The only tryptophan in the DUF1876 domain-containing protein from Actinomycetes sits in a loop, at a site that also takes in strands and a helical face mixing charged and nonpolar side chains. A nanobody (VHH) of 126 residues was varied against this site, each variant being made from the current lead and compared with it. All structures and outcomes here reflect how a prediction model saw the interface, and none came from an experiment.

Target sequence: MIHTKRWTVDVLLTEDDGHTRAEAALRPGPRSDSERELRGVGHARRHPADAEIPKIGDEVAASRALSELAHLLLDVAAGHIEAVTHQTAHLRMPQHHQGVRP

Starting nanobody: QVQLVESGGGLVQPGGSLRLSCAASGSGFIVLRQGWYRQAPGKQRELVAHIDALGPIEYADSVKGRFTISRDNAKNTVYLQMNSLKPEDTAVYYCNELSRRRGGGGYPSRKLYNSWGQGTQVTVSS

A model of the two together, with the target as the first chain:
């Protein structure tokens, strides 16, 4: 049996006075649950002298927002693994715990 | 760094309801988990409920069906709706938050912040 989950990421860009801010909002599932989301935020500042270089701020800000989101997603995975390990008294000497923190 | 302020505690009769609030202050933090814990006199602090950024909501068995945790991201506030209260629910209720600082150009801070509020008293008694 195949189980499918769908996640969506909405990227909202806001530009004000040469500064672009991007928010990448990850929400699990097709049913929106605004209580559960993970956001990455990125910024880019367009130099005033670069008025003729459109949209570079958009790509840079969006890239940074998505990068932050990706790192936070790994944090959630690592914290979840730690919680499971703690609760189940890790069965033996799992091979990958060591670089484990704490 | 993150400050948590609980409110909504008080004295209530058995079968009554209360709604606890926990307002978080501090800019530049990314919330990974929020929750409520409680500590009755002479007992250890115990989990009541928590809500993860992406994971499931979890409740202690003793409160399932009676308590509901929820979150308003716009207000940076987490709530605990407590219904059908029993004398056994008497305790100090603490808000907890696990978070990280935004790190700038796409890399959040590596430090994981574990913050606690000062607590709000809930007393269920005739």
């Amino acid at each position: 049996m195949i189980h499918t989950k769908r996640w969506t990421v909405d990227v909202l860009l806001t530009e004000d006075d040469g500064h672009t801010r991007a928010e990448a909002a990850l929400r699990p599932g097709p049913r929106s649950d605004s209580e559960r989301e993970l956001r990455g935020v990125g910024h880019a500042r367009r130099h005033p002298a670069d008025a003729e270089i459109p949209k570079i701020g958009d790509e840079v800000a969006a890239s940074r927002a998505l990068s932050e989101l990706a790192h936070l997603l790994l944090d959630v995975a690592a914290g979840h693994i730690e919680a499971v390990t703690h609760q189940t008294a890790h069965l033996r000497m799992p091979q990958h715990h060591q670089g484990v923190r704490p | 760094q993150v400050q948590l302020v609980e409110s909504g505690g008080g004295l209530v009769q058995p079968g009554g309801s209360l709604r606890l609030s926990c307002a978080a202050s501090g800019s530049g933090f990314i919330v990974l988990r929020q929750g409520w814990y409680r500590q009755a006199p002479g007992k250890q602090r115990e989990l009541v409920a928590h809500i993860d950024a992406l994971g499931p909501i979890e409740y202690a068995d003793s409160v399932k069906g009676r308590f509901t945790i929820s979150r308003d991201n716009a207000k940076n506030t987490v709530y605990l709706q407590m219904n059908s209260l029993k004398p056994e629910d008497t305790a100090v209720y603490y808000c907890n938050e696990l978070s990280r600082r935004r790190g700038g150009g796409g890399y959040p801070s590596r430090k994981l912040y574990n913050s606690w509020g000062q607590g709000t008293q809930v007393t269920v008694s005739s």

Residues are numbered sequentially along each chain, not by an antibody scheme. Mutations always refer to the nanobody.

## Variant 1: L32V/A53V

Leu32 in CDR1 lay against target Asp75, and Ala53 in CDR2 shared a backbone hydrogen bond with target Glu37. With valine at both positions, the modelled interaction got weaker. The nanobody could not be placed with confidence, and either mutation might have been responsible.

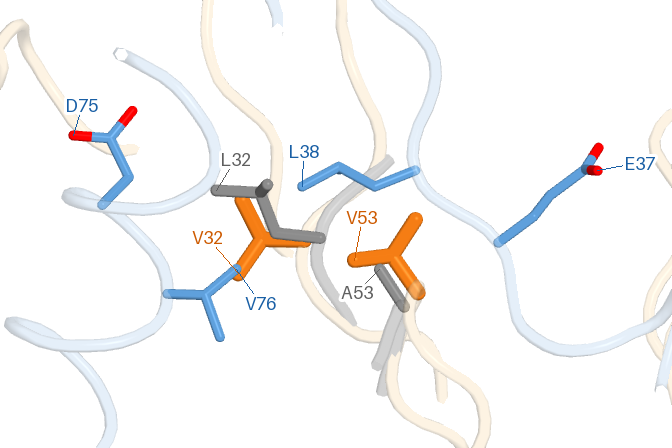
L32V/A53V laid onto the earlier pose near Glu37, Leu38, Asp75 and Val76, with old side chains gray, new ones orange and target residues blue. Dashes in these pictures mark polar contacts in a single prediction; the discussion ignores those that don't recur across predictions.

## Variant 2: R100N

Arg100 in CDR3 rested on target Asp75 and formed a salt bridge with it. Predicted affinity was about the same with asparagine, so the lead stayed. Asn100 only grazed Asp75, and as the nanobody moved, its Leu32 reached target Val76 while two other contacts lapsed. The salt bridge appeared dispensable.

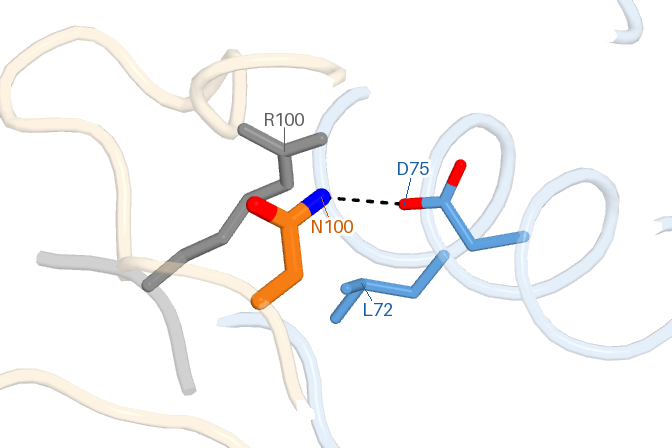
R100N beside target Leu72 and Asp75.

## Variant 3: D52Q/G106N

Asp52 in CDR2 brushed target Arg36, while the backbone of Gly106 in CDR3 hydrogen-bonded to target Ser67 and Glu68. This variant was less likely to bind, by the model, and had no reliable placement. A side chain at 106 may have disturbed the close backbone approach, though D52Q could also have contributed.

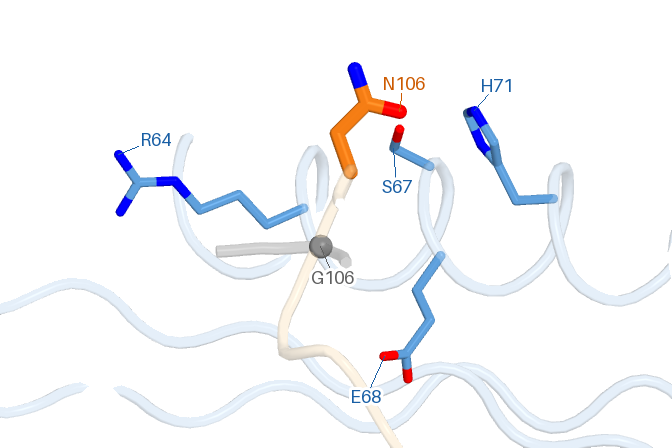
G106N near target Arg64, Ser67, Glu68 and His71.

## Variant 4: R33F

Arg33 in CDR1 had no lasting contact with the target. Phenylalanine increased predicted affinity, and the variant became the current lead. Phe33 lay over target Gly79, whose lack of a side chain probably left room for a ring against the helix. In the adjusted pose, binder Leu32 gained target Leu72 and Val76, and binder Asp52 also met Val76, although Gly55 lost its hydrogen bond to target Arg36.

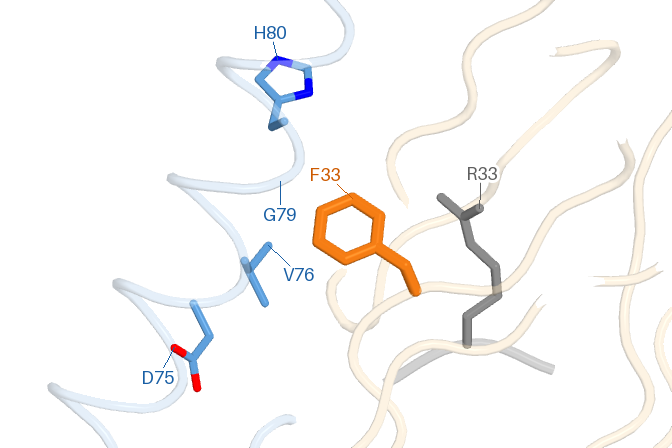
R33F with target Asp75, Val76, Gly79 and His80.

## Variant 5: L32V

Binder Leu32 now touched target Leu72, Asp75 and Val76. Valine alone at this position was far inferior by the score. No dependable complex emerged, which suggested that the shorter, beta-branched side chain could not fill leucine's place on the helix.

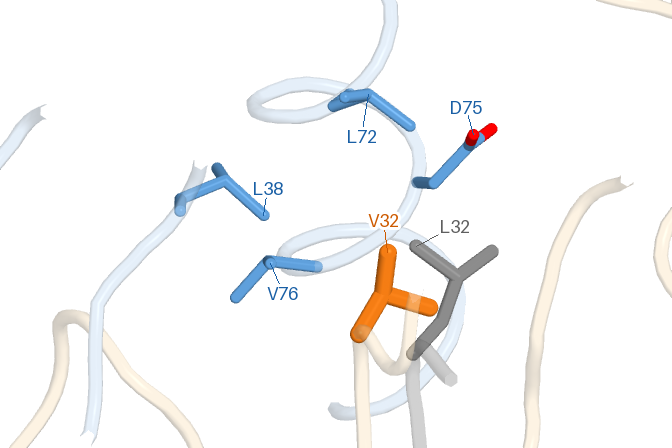
L32V near target Leu38, Leu72, Asp75 and Val76.

## Variant 6: A53L

In the current lead, binder Ala53 only skimmed target Arg36, Leu38 and Val76. The modelled interaction got much weaker with leucine, and the nanobody's position became uncertain. Those light contacts probably marked a tight space with little room for a larger side chain.

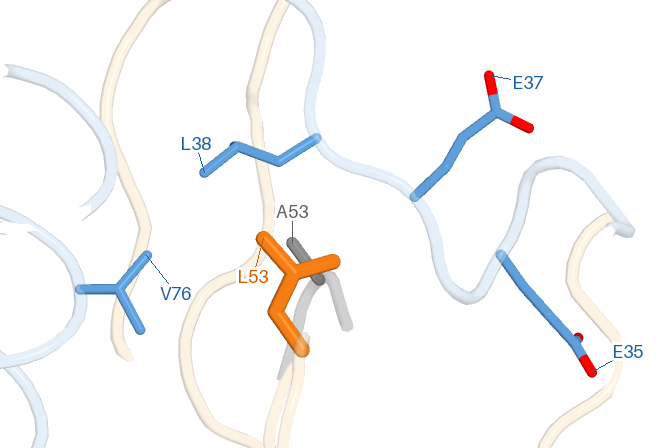
A53L among target Glu35, Glu37, Leu38 and Val76.

## Variant 7: G104N

Gly104 in CDR3 made glancing contact with target His43 and Glu68. Predicted affinity decreased with asparagine. Asn104 found no consistent partner, and the nanobody moved, bringing its Leu98 onto target Gly79. The loop may have relied on glycine's flexibility.

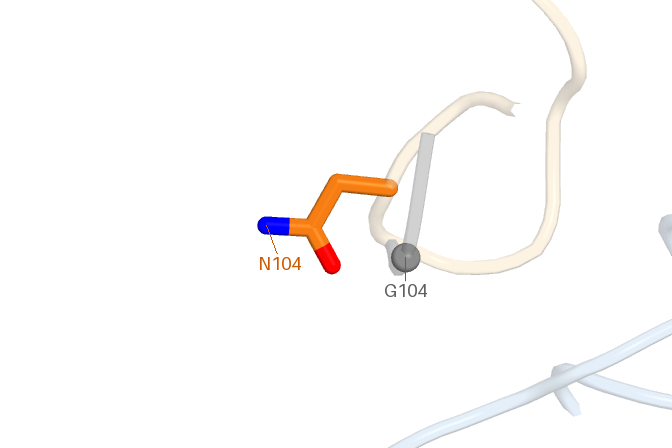
G104N, with no target residue near enough to draw.

## Variant 8: L54G

Leu54 in CDR2 nestled among target Trp7, Leu26, Pro28 and Leu38. Removing its side chain made the nanobody far less likely to bind, by the model. No convincing pose remained, as would be expected if burying leucine in this hydrophobic cluster anchored the loop.

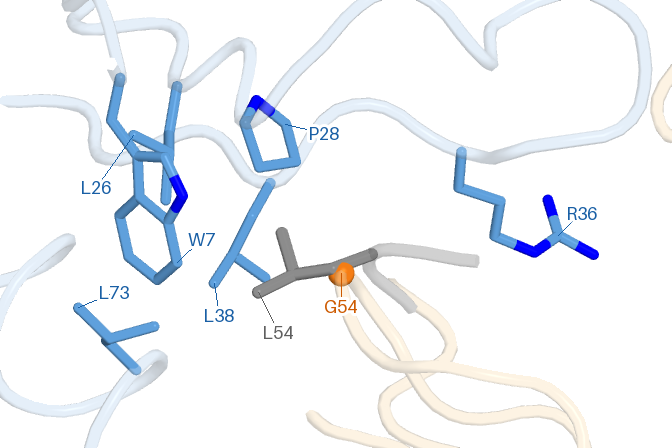
L54G laid onto the earlier pose, with target Trp7, Leu26, Pro28, Arg36, Leu38 and Leu73.

## Variant 9: E58I/L98R

Glu58 in CDR2 leaned on target His80, and Leu98 in CDR3 had no regular partner. The double mutant was superior by the score and took over as the current lead. With some repositioning, Ile58 covered target His80 and Ala83, while Arg98 just reached target Glu82. Added nonpolar contact and charge attraction were both plausible causes, and their shares could not be separated.

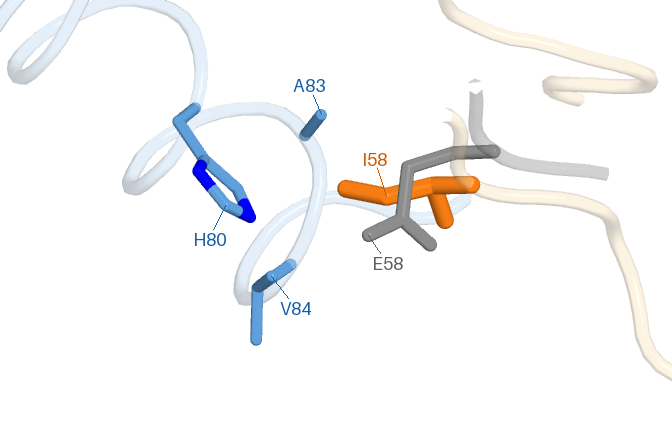
E58I against target His80, Ala83 and Val84.

## Variant 10: L32Q/N96A

Binder Leu32 still spanned target Leu72, Asp75 and Val76, whereas Asn96 in CDR3 made no persistent contact. Predicted affinity decreased sharply. The model offered no trustworthy arrangement. A polar amide would suit the leucine and valine patch poorly, but an effect of N96A could not be excluded.

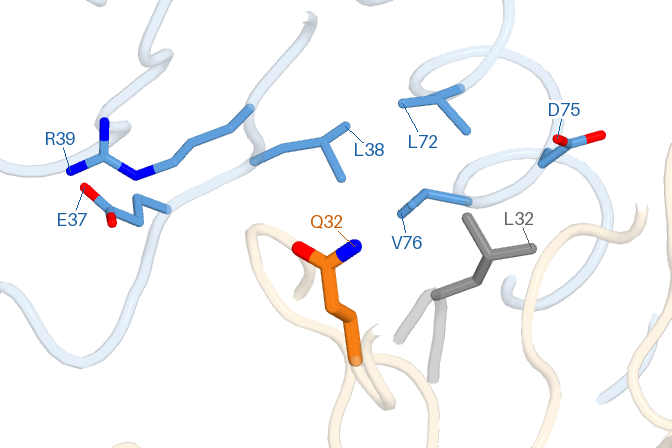
L32Q laid onto the earlier pose, near target Glu37, Leu38, Arg39, Leu72, Asp75 and Val76.

## Variant 11: P108G

Pro108 in CDR3 sat against target Glu68, His71 and Leu72. With glycine, the modelled interaction became far weaker. Gly108 lost hold of the target, and the hydrogen bonds from binder Arg102 to target Arg39 and binder Gly106 to target Ser67 disappeared, although binder Arg100 and Arg110 found new helix contacts. Proline had probably both filled space and stiffened the loop.

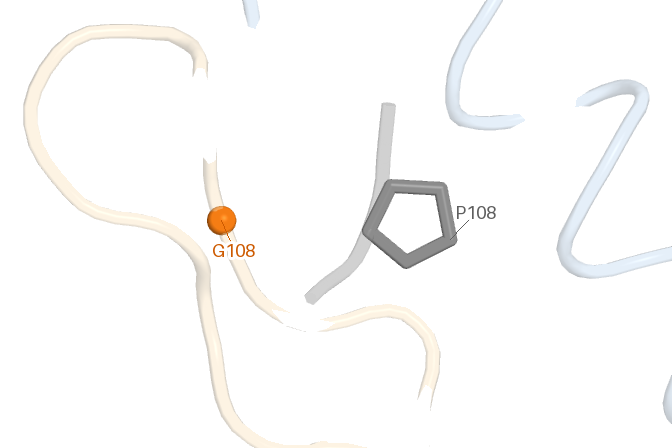
P108G with the old binder laid onto the new pose and no target residue close enough to show.

## Variant 12: P108S

The same proline, resting on target Glu68, His71 and Leu72, was changed to serine. This variant was much less likely to bind, by the model. Ser108 scarcely reached Glu68, the nanobody was displaced, and the same hydrogen bonds were lost, along with that from binder Ala53 to target Glu37. A small polar side chain apparently could not stand in for the ring.

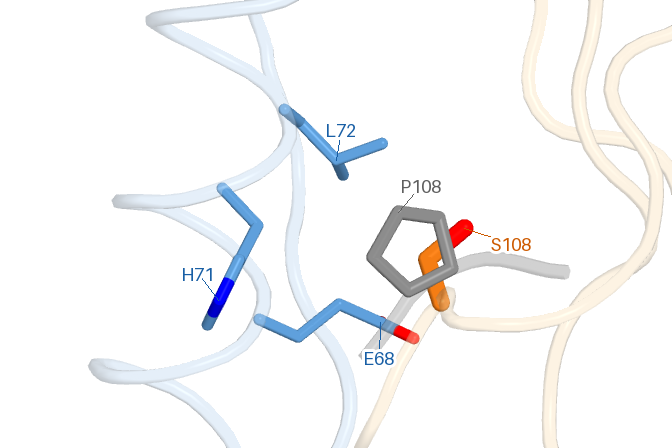
P108S beside target Glu68, His71 and Leu72.

## Variant 13: Y107L

Tyr107 in CDR3 lay against target His71. Leucine left predicted affinity essentially unchanged, and the current lead kept its tyrosine. Leu107 made the same contact, so neither the aromatic ring nor its hydroxyl seemed necessary.

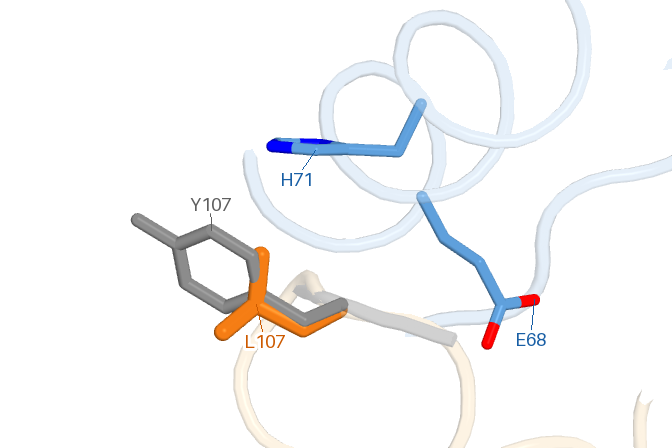
Y107L next to target Glu68 and His71.

## Variant 14: F33L/A53T

Binder Phe33 covered target Gly79, and in this lead binder Ala53 had its backbone hydrogen bond to target Glu37. The pair of mutations was inferior by the score. In an altered pose, Leu33 still met Gly79, while Thr53 bonded to the Glu37 backbone and touched target Leu38. Crowding at 53 would fit the earlier variants, but losing the flat ring at 33 might also have mattered.

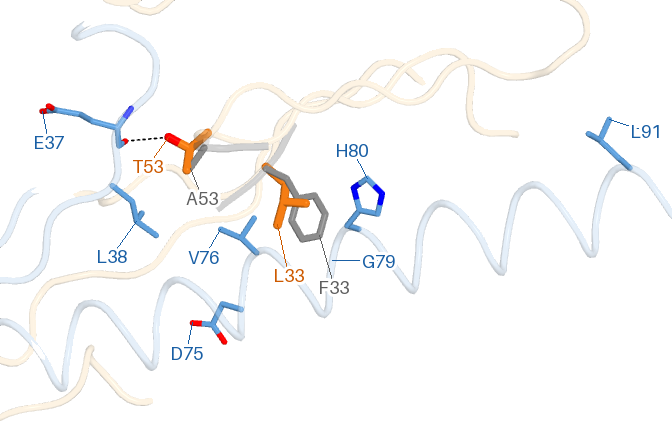
F33L/A53T with target Glu37, Leu38, Asp75, Val76, Gly79, His80 and Leu91.

## Variant 15: Q34R

Gln34 in CDR1 had no stable contact with the target. The modelled interaction got stronger with arginine, making this the current lead. Arg34 had no stable contact either, but elsewhere binder Ile58 gained target Val84, binder Arg100 gained target Leu72, and framework Arg71 hydrogen-bonded to the backbone of target Glu35. The effect seemed indirect, and the contacts did not reveal how it arose.

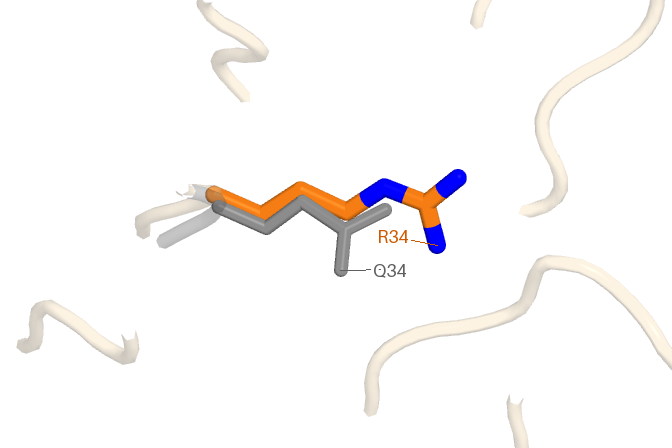
Q34R, with no target residue within drawing range.

## Variant 16: R102I/G106R

Arg102 in CDR3 formed a salt bridge with target Glu68, bonded to the backbone of target Arg39 and touched target Val41. Binder Gly106 bonded to target Ser67 and Glu68. Together the mutations decreased predicted affinity. Ile102 kept only Val41, Arg106 merely brushed target Arg64, and CDR3 traded several helix contacts for others in a changed pose. The loss of polar bonds at both positions was the likely cause.

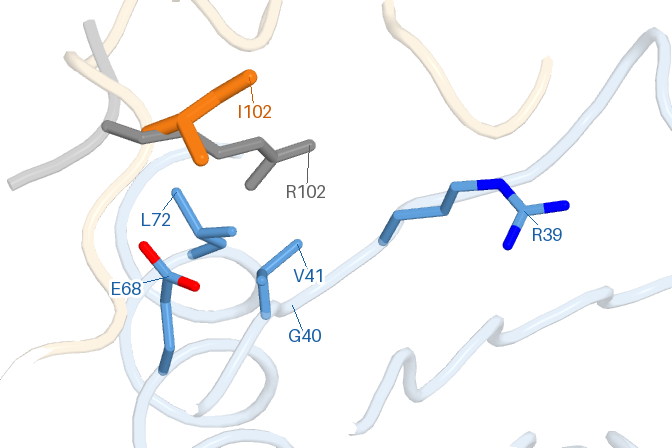
R102I near target Arg39, Gly40, Val41, Glu68 and Leu72.

## Variant 17: L32F/I58E

Binder Leu32 contacted target Leu72, Asp75 and Val76, and binder Ile58 stretched across target His80, Ala83, Val84 and Gln87. The variant was far inferior by the score. As the nanobody resettled, Phe32 lost Leu72, and Glu58 hydrogen-bonded to His80 and kept Val84 but gave up Ala83 and Gln87. Reduced nonpolar contact at either position could have explained the drop.

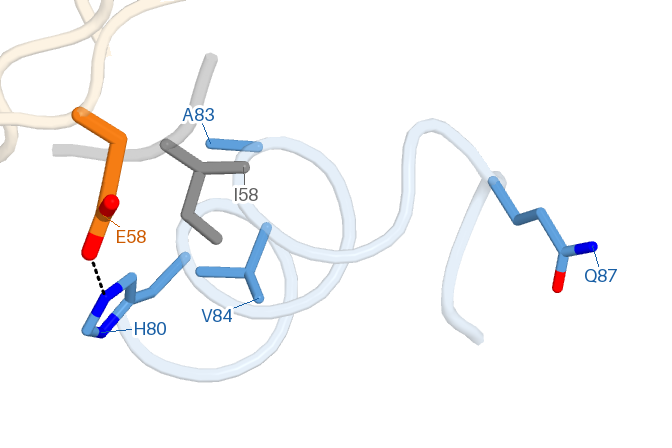
I58E beside target His80, Ala83, Val84 and Gln87.

## The final design

Variant 15 was the best overall, carrying R33F/Q34R/E58I/L98R. It was far superior to the start by the score, and its interface was predicted with confidence.

Final nanobody: QVQLVESGGGLVQPGGSLRLSCAASGSGFIVLFRGWYRQAPGKQRELVAHIDALGPIIYADSVKGRFTISRDNAKNTVYLQMNSLKPEDTAVYYCNERSRRRGGGGYPSRKLYNSWGQGTQVTVSS

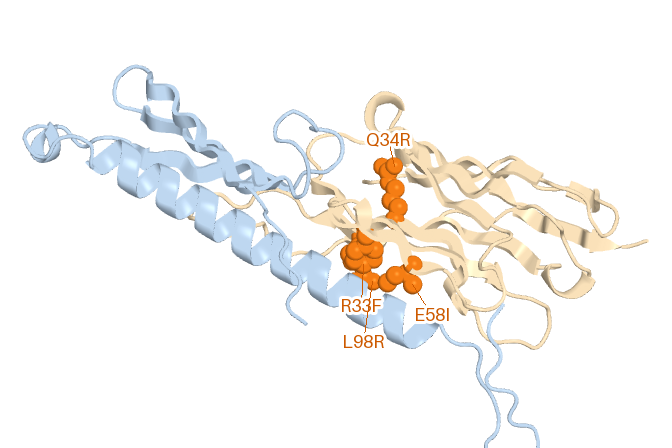
The final complex, with the target pale blue, the nanobody pale orange and the side chains that differ from the start as orange spheres.

## What the target wanted

The predictions favored three closely fitted binder residues: Leu32 on target Leu72, Asp75 and Val76; Leu54 in the cluster around target Trp7; and Pro108 on target Glu68, His71 and Leu72. A single mutation to a smaller residue at any of them sharply decreased predicted affinity.

Further along the helix, the model preferred Phe33 over target Gly79. Ile58 across the stretch from target His80 to Gln87 and Arg98, finally salt-bridged to target Glu82, were favored as a pair. Arg34 helped without a direct contact. Binder Arg102 reached target Glu68 and Arg39, though it was never tested alone, while binder positions 100 and 107 tolerated asparagine and leucine respectively.

The predictions argued against adding bulk at binder Ala53, Gly104 or Gly106, although Gly106 was only changed alongside other residues. They favored keeping these positions small, where the binder's loops turned or bonded to the target through their backbone.